Researcher: The target is a bacterial LytTR family transcriptional regulator: MKVAIQSVQDKAAERLVIECVAVTPTIERLRSYALTLDTTLTGNIGDRTYAFDLSDVSYFEAAGERVYAYARSHAYELKIRLYELENAFRDRHFVRCSKSFVINLLRLDCIRPALNGRFTAYMKSGEKIIISRQYVPAVKQVVLGGRQDGP

The starting antibody Fv, with its heavy (H:) and light (L:) chains each numbered sequentially, is: VH: QVQLVQSGGGVVQPRRSLRLSCAASGFTFSKYGMHWVRQAPGKGLEWVAVITFNGLRKYYADSVKGRFTVSRDNSKNTLYLQMNSLRAEDTSVYYCAREGSPRGGPGATFDPLDTWGQGTLVTVSS VL: QPVLTQPPSASGSPGQRVTISCSGSSSNVDLDFLNWYQQLPGTAPKLLIYSANKRASGVPDRFSGSKSGTSASLAISGLQSEDEAVYYCAAGDEDLPGTQVFGGGTKLTVL

Modeller: All structures and binding effects here are model predictions, so experiments might show something different.

Researcher: Would H:Gly107Phe + L:Asp95Tyr be a step backward for this binder?

Modeller: Yes, predicted binding worsens greatly. In the parent, H:Gly107 grazes the target's Phe101, while L:Asp95 forms a salt bridge with target Lys99 and a backbone hydrogen bond with Gly64. The mutant cannot be placed reliably on the target. Lost charge pairing or added bulk could be responsible, and the starting design remains the parent.

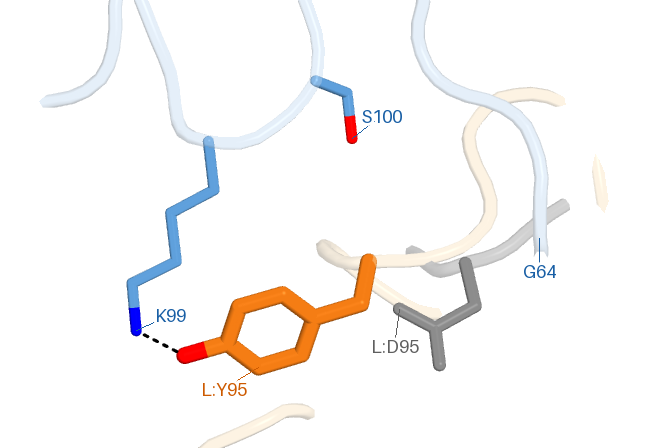
L:Asp95Tyr near target Gly64, Lys99 and Ser100, with the old side chain gray, the new one orange and target residues blue. In every panel, a dashed line is a polar contact in that particular model; the text goes by what most predictions agree on, which may be fewer bonds.

Researcher: Tell me whether L:Leu96Asp leaves binding better or worse than the parent's.

Modeller: Better, by prediction, and this mutant becomes the parent. The leucine in CDR-L3 only brushes target Ala63 and Gly64, and the aspartate has no lasting contact. Elsewhere, L:Glu94 gains a salt bridge with target Arg118, while H:Arg57 loses its hydrogen bond to Tyr70. The benefit may be indirect, with a polar residue letting the loop settle differently.

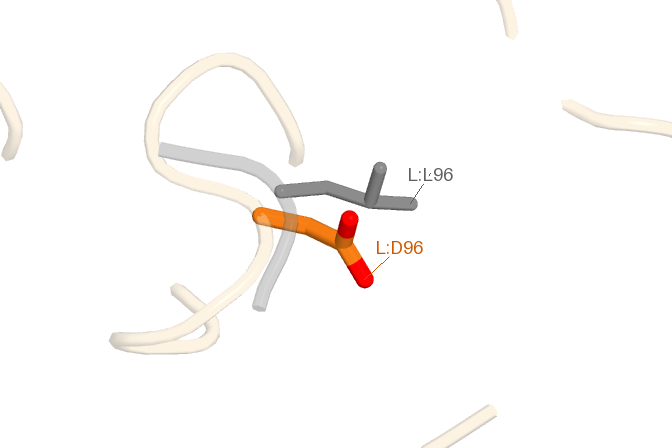
L:Leu96Asp, with the old binder laid onto the new pose and no target residue close enough to draw.

Researcher: What happens to affinity when H:Arg57Trp + L:Asp32Arg is introduced?

Modeller: Predicted affinity falls sharply, with no dependable pose, so the parent stays. H:Arg57 lies against target Tyr70 in the parent, and L:Asp32 hydrogen-bonds to Asn116 and pairs with both Arg118 and Arg133. An arginine facing those two positive charges would plausibly be repelled, though the bulky tryptophan may also contribute.

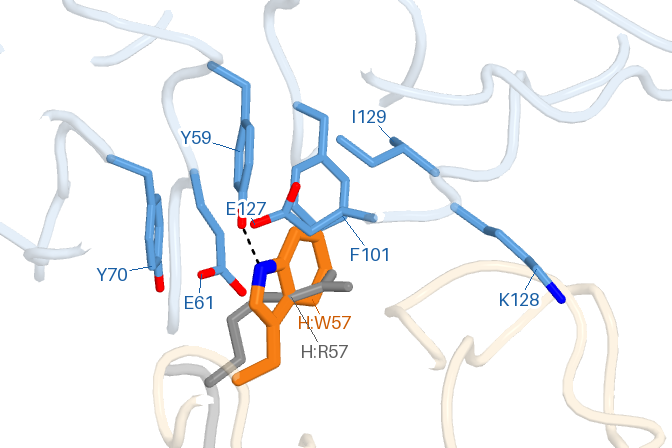
H:Arg57Trp among target residues including Tyr59, Glu61, Tyr70 and Phe101.

Researcher: Is H:Arg103Glu + L:Asp30Gln bad news for binding?

Modeller: No, the prediction is good news, and both substitutions carry forward. H:Arg103 in CDR-H3 rests against target Gly126, whereas the glutamate finds no stable partner. In CDR-L1, glutamine replaces the aspartate's salt bridge to target Arg118 with a hydrogen bond. These contacts don't explain the gain. Removing a positive charge may suit this lysine- and arginine-bearing surface, but neither substitution can be credited alone.

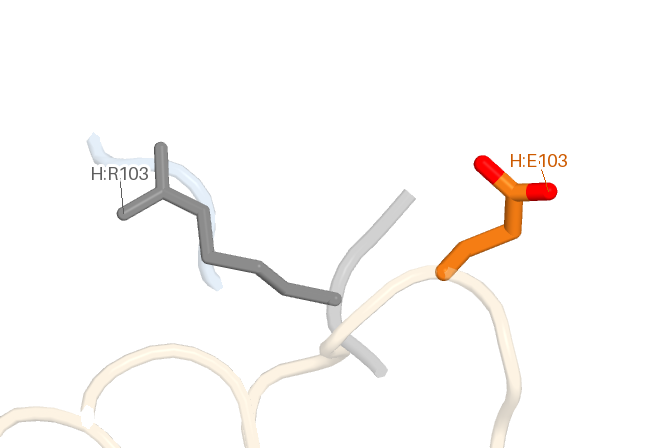
H:Arg103Glu, with the old binder laid onto the new pose and no target residue within drawing range.

Researcher: Briefly: H:Asn54Gly and binding?

Modeller: It impairs predicted binding severely and is dropped. The asparagine only skims target Glu127, and glycine makes no consistent contact. So small a loss hardly explains the result. Perhaps glycine's flexibility loosens CDR-H2, where the neighbouring H:Phe53 sits against target Gly126 and Glu127.

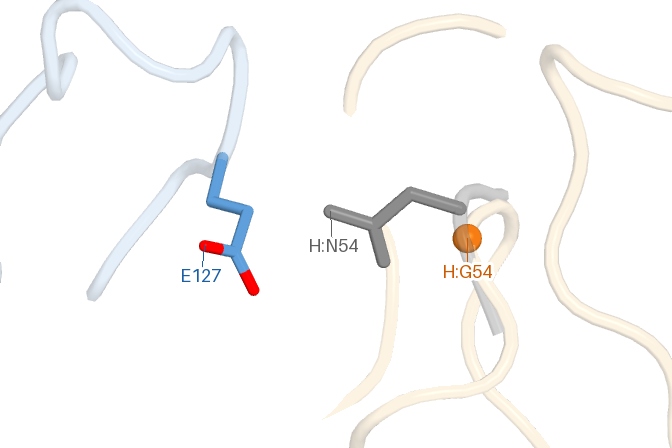
H:Asn54Gly beside target Glu127.

Researcher: Would H:Leu56Thr set the binder back?

Modeller: Yes, a long way in the model, so leucine stays. This CDR-H2 residue nestles against target Tyr70, Ser73 and His74, and with threonine no trustworthy pose emerges. Threonine is shorter, more polar and branched close to the backbone, so it probably cannot cover that patch.

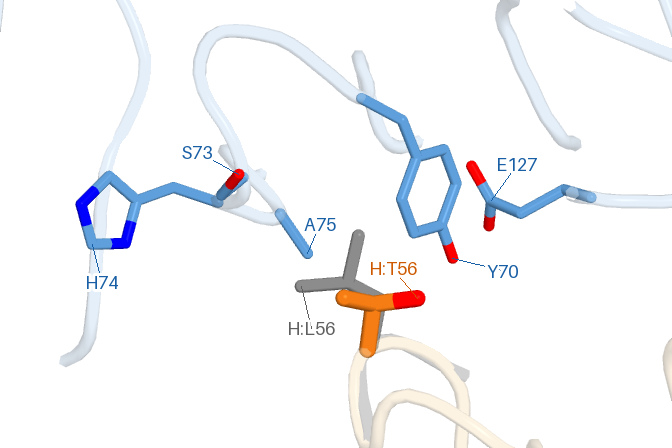
H:Leu56Thr laid onto the parent's pose, near target Tyr70, Ser73 and His74.

Researcher: Tell me whether H:Ala108Gly + H:Phe110Asp binds better or worse than the parent.

Modeller: Worse, as computed, and neither is kept. H:Ala108 has no regular contact, and the glycine just reaches target Lys128. H:Phe110 gives up its packing against target Ile130, and the aspartate pairs with Arg118 instead. The pose shifts, and L:Asp32 and L:Glu94 both lose their salt bridges to that arginine. The new acid may compete with its existing partners, though the glycine could also unsettle CDR-H3.

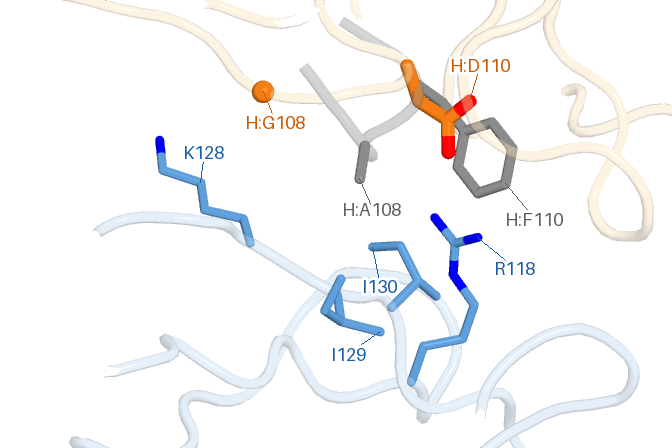
H:Phe110Asp and H:Ala108Gly near target Arg118, Lys128 and Ile130.

Researcher: What happens to affinity with L:Gln30Asp + L:Pro97Ala?

Modeller: Modelled affinity falls, so the parent is unchanged. Restoring aspartate turns the hydrogen bond with target Arg118 back into a salt bridge. L:Pro97 leans on target Phe101, whereas the alanine only brushes Glu61, and H:Gly104 gains a backbone hydrogen bond to Lys128. The added polar contacts do not deliver a net gain, and the cost can't be assigned to either substitution.

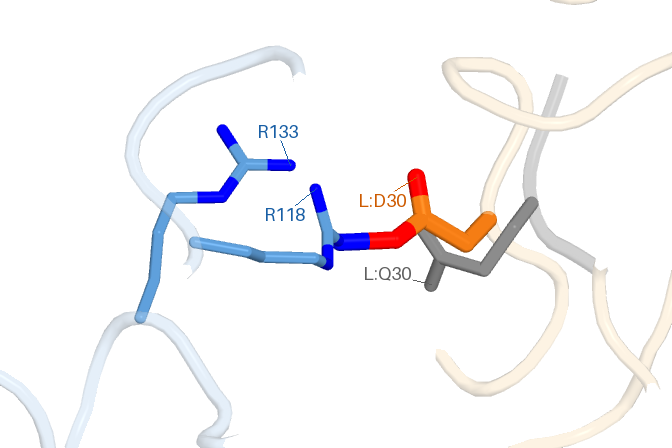
L:Gln30Asp beside target Arg118 and Arg133.

Researcher: Is H:Tyr32Thr + H:Pro106Leu + L:Pro97Ala bad news for binding?

Modeller: No, it's good news in the model, and all three enter the parent. Neither residue at H:32, in CDR-H1, holds a contact with the target. H:Pro106 lies against target Lys128, while the leucine lightly touches Ala114, Thr120 and Ile130, a largely nonpolar patch that may suit it. L:Ala97 this time retains the proline's contact with Phe101. The gain belongs to the combination, though it shows that alanine at L:97 can be tolerated.

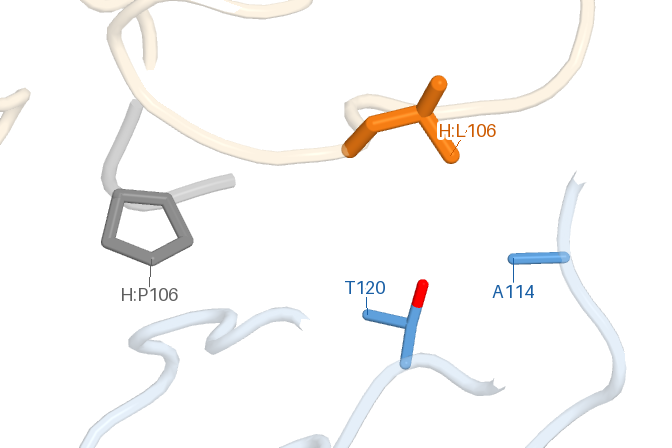
H:Pro106Leu near target Ala114 and Thr120, with the old binder laid onto the new pose.

Researcher: Briefly: H:Tyr59Gly and binding?

Modeller: It badly impairs predicted binding, and tyrosine is retained. This CDR-H2 side chain both rests on target Glu61 and hydrogen-bonds to it, and glycine does neither. H:Arg57 takes up a salt bridge with Glu61 but loses its contacts with the target's Tyr59 and Phe101. H:Leu106 gains packing with Phe101, while H:Phe110 leaves Ile130. The tyrosine therefore seems to organise its neighbours as well as making its own contact.

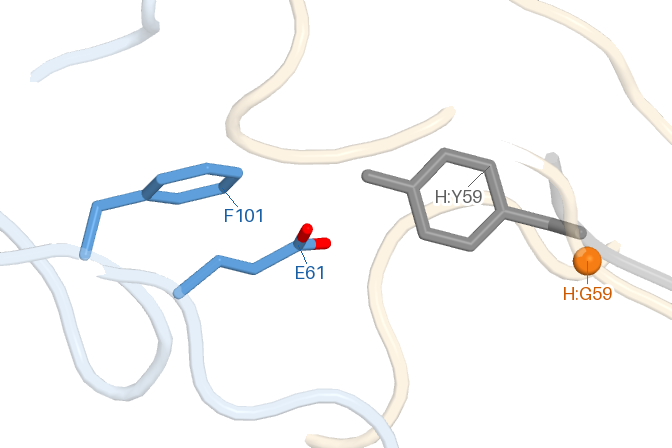
H:Tyr59Gly near target Glu61 and Phe101.

Researcher: Would L:Phe33Thr be a step backward?

Modeller: Yes, computed binding worsens, so it is set aside. The CDR-L1 phenylalanine lies against target Leu115 and Arg118, while threonine only grazes those two and Asn116. L:Asp32 also loses its packing and salt bridge with Arg118, although L:Glu94 gains a hydrogen bond to the backbone of Arg133. The broad ring probably helps hold Arg118 where the aspartate can reach it.

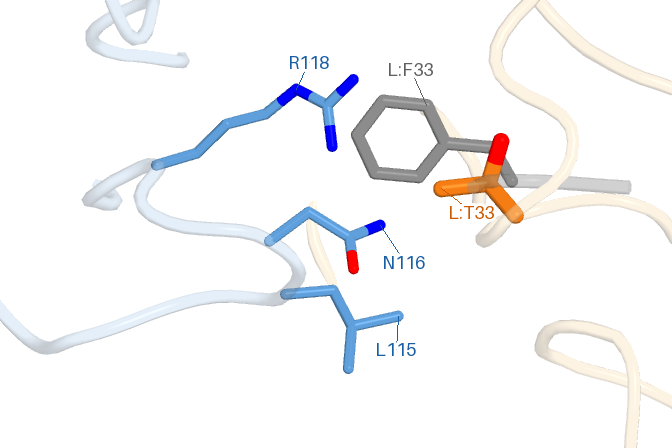
L:Phe33Thr beside target Leu115, Asn116 and Arg118.

Researcher: Tell me whether L:Glu94Asp leaves binding better or worse.

Modeller: Worse, the model predicts, and glutamate stays. Both acids form a salt bridge with target Arg118, but only glutamate also packs against Arg118 and Ser132. L:Asp32 loses its packing with Arg118 too. Aspartate is one methylene shorter, which suggests that reach matters here even when charge is preserved.

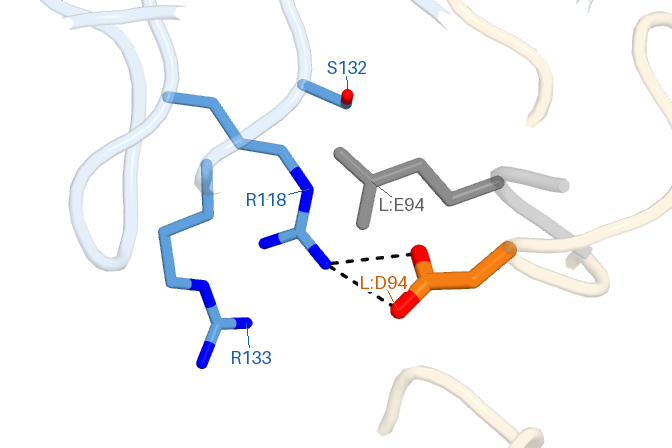
L:Glu94Asp near target Arg118, Ser132 and Arg133.

Researcher: What happens to affinity when L:Asp95Gly is introduced?

Modeller: Predicted affinity falls, and the parent stands. The aspartate sits against target Lys99 and pairs with its charge, whereas glycine merely skims Ser100. This single substitution points to the value of an acid here, and the same loss may have contributed in the earlier mutant carrying L:Asp95Tyr.

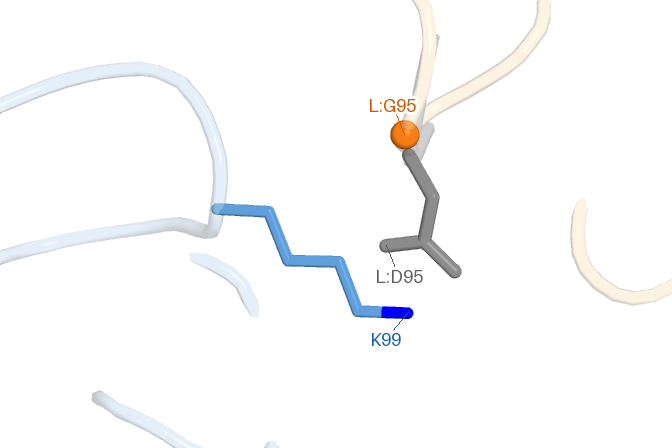
L:Asp95Gly beside target Lys99.

Researcher: Is H:Ala108Ile + L:Gly92Ala bad news for binding?

Modeller: Yes, the prediction is unfavorable, and neither is adopted. These CDR-H3 and CDR-L3 positions have no persistent target contact before or after, so contacts offer no explanation. Both substitutions add bulk, which might disturb the shape of the loops.

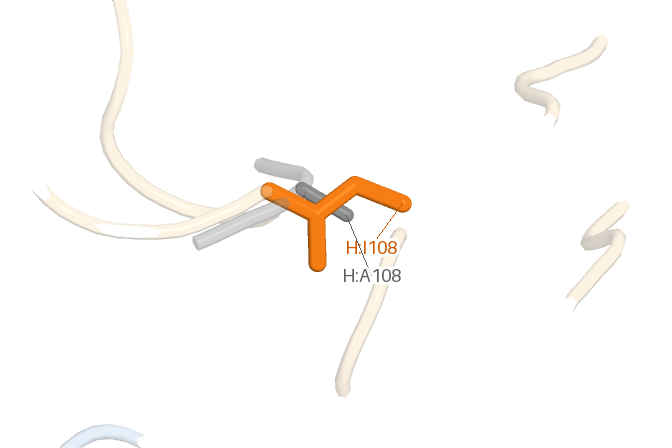
H:Ala108Ile, with no target residue near enough to show.

Researcher: Briefly: L:Phe33Thr + L:Glu94Asp and binding?

Modeller: Together they impair predicted binding greatly, more than either does alone, so the parent is kept. Threonine loses the ring's contact with target Leu115 and scarcely meets Arg118. The aspartate keeps its salt bridge but lacks glutamate's packing against Arg118 and Ser132, and L:Asp32 loses both its packing and its salt bridge with Arg118. The two losses appear to compound around the same arginine.

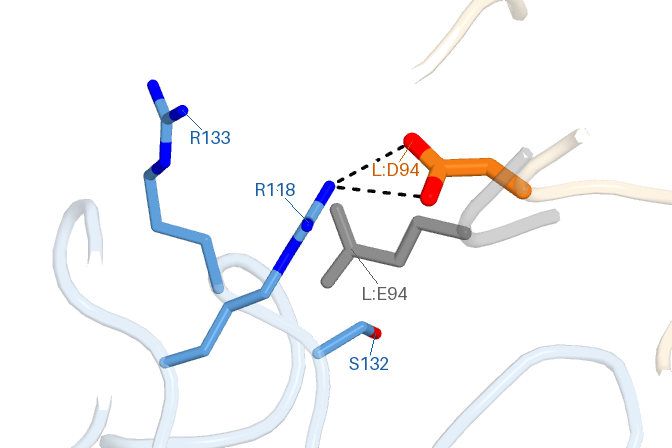
L:Glu94Asp in the double mutant, near target Arg118, Ser132 and Arg133.

Researcher: Would H:Leu56Ile set the binder back?

Modeller: Yes, predicted binding worsens markedly, and leucine remains. Isoleucine still meets target Tyr70 and Ser73 but no longer His74, and L:Asp32 loses its packing with Arg118. Isoleucine matches leucine in size and nonpolar character but, like threonine, branches next to the backbone. The two results suggest that this site selects for shape.

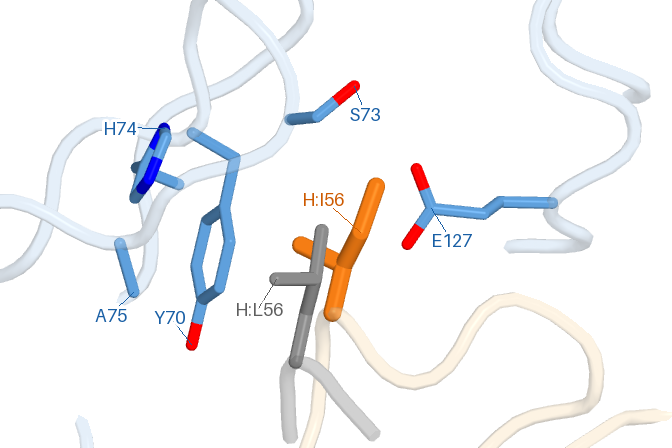
H:Leu56Ile near target Tyr70, Ser73 and His74.

Researcher: Tell me whether L:Leu31Ile + L:Glu94Asp binds better or worse than the parent.

Modeller: Worse in the model, so neither carries forward. Neither residue at L:31 maintains a target contact. The aspartate again keeps the salt bridge to target Arg118 while losing the packing against Arg118 and Ser132. This resembles L:Glu94Asp alone, so the shorter acid may be enough to explain it.

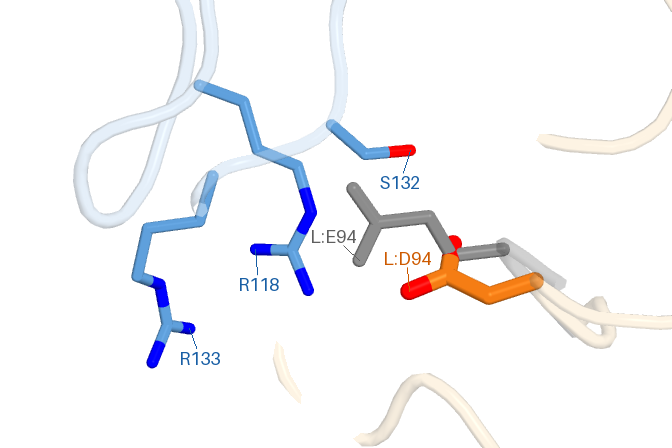
L:Glu94Asp in the mutant that also carries L:Leu31Ile, near target Arg118, Ser132 and Arg133.

Researcher: Which design comes out best overall?

Modeller: The current parent, carrying H:Tyr32Thr + H:Arg103Glu + H:Pro106Leu + L:Asp30Gln + L:Leu96Asp + L:Pro97Ala. It is predicted to bind far better than the start, with a confidently modelled interface. Its sequence is: VH: QVQLVQSGGGVVQPRRSLRLSCAASGFTFSKTGMHWVRQAPGKGLEWVAVITFNGLRKYYADSVKGRFTVSRDNSKNTLYLQMNSLRAEDTSVYYCAREGSPEGGLGATFDPLDTWGQGTLVTVSS VL: QPVLTQPPSASGSPGQRVTISCSGSSSNVQLDFLNWYQQLPGTAPKLLIYSANKRASGVPDRFSGSKSGTSASLAISGLQSEDEAVYYCAAGDEDDAGTQVFGGGTKLTVL

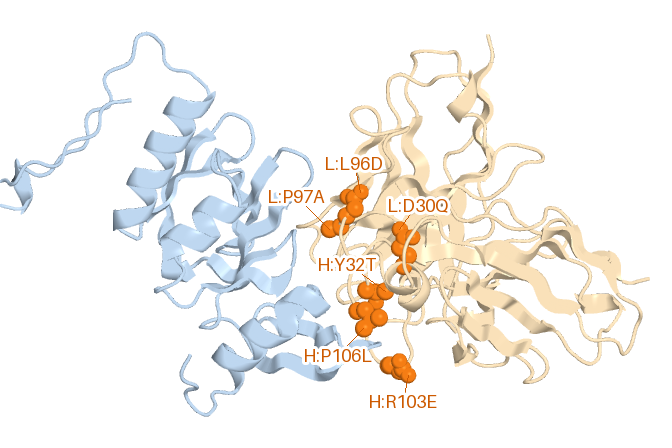
The whole final complex, with the target pale blue, the binder pale orange and side chains that differ from the start as orange spheres.

Researcher: What does this target want from a binder?

Modeller: The predictions favor light-chain acids facing its basic residues: L:Asp32 at Arg118 and Arg133, the longer L:Glu94 at Arg118, and L:Asp95 at Lys99. Beside them, they favor an aromatic ring at L:33, covering Leu115 and Arg118.

On the heavy chain, they favor leucine's shape at H:56 against Tyr70, Ser73 and His74, a tyrosine at H:59 that can pack and hydrogen-bond with Glu61, and asparagine over glycine at H:54. The best design also sets H:Phe53 against Gly126 and Glu127, H:Arg57 against the target's Tyr59, Tyr70 and Phe101, H:Phe110 against Ile130, and L:Ala97 against Phe101, although no single substitution tests those roles.

The predicted gains come from loop positions with light or replaceable contacts, leaving the main anchors in place. The predictions argue against shortening or removing those anchors, putting threonine or isoleucine at H:56 and, less certainly, facing the target's arginines with a positive charge. They also caution against counting on an extra salt bridge to Arg118, especially one that displaces existing contacts.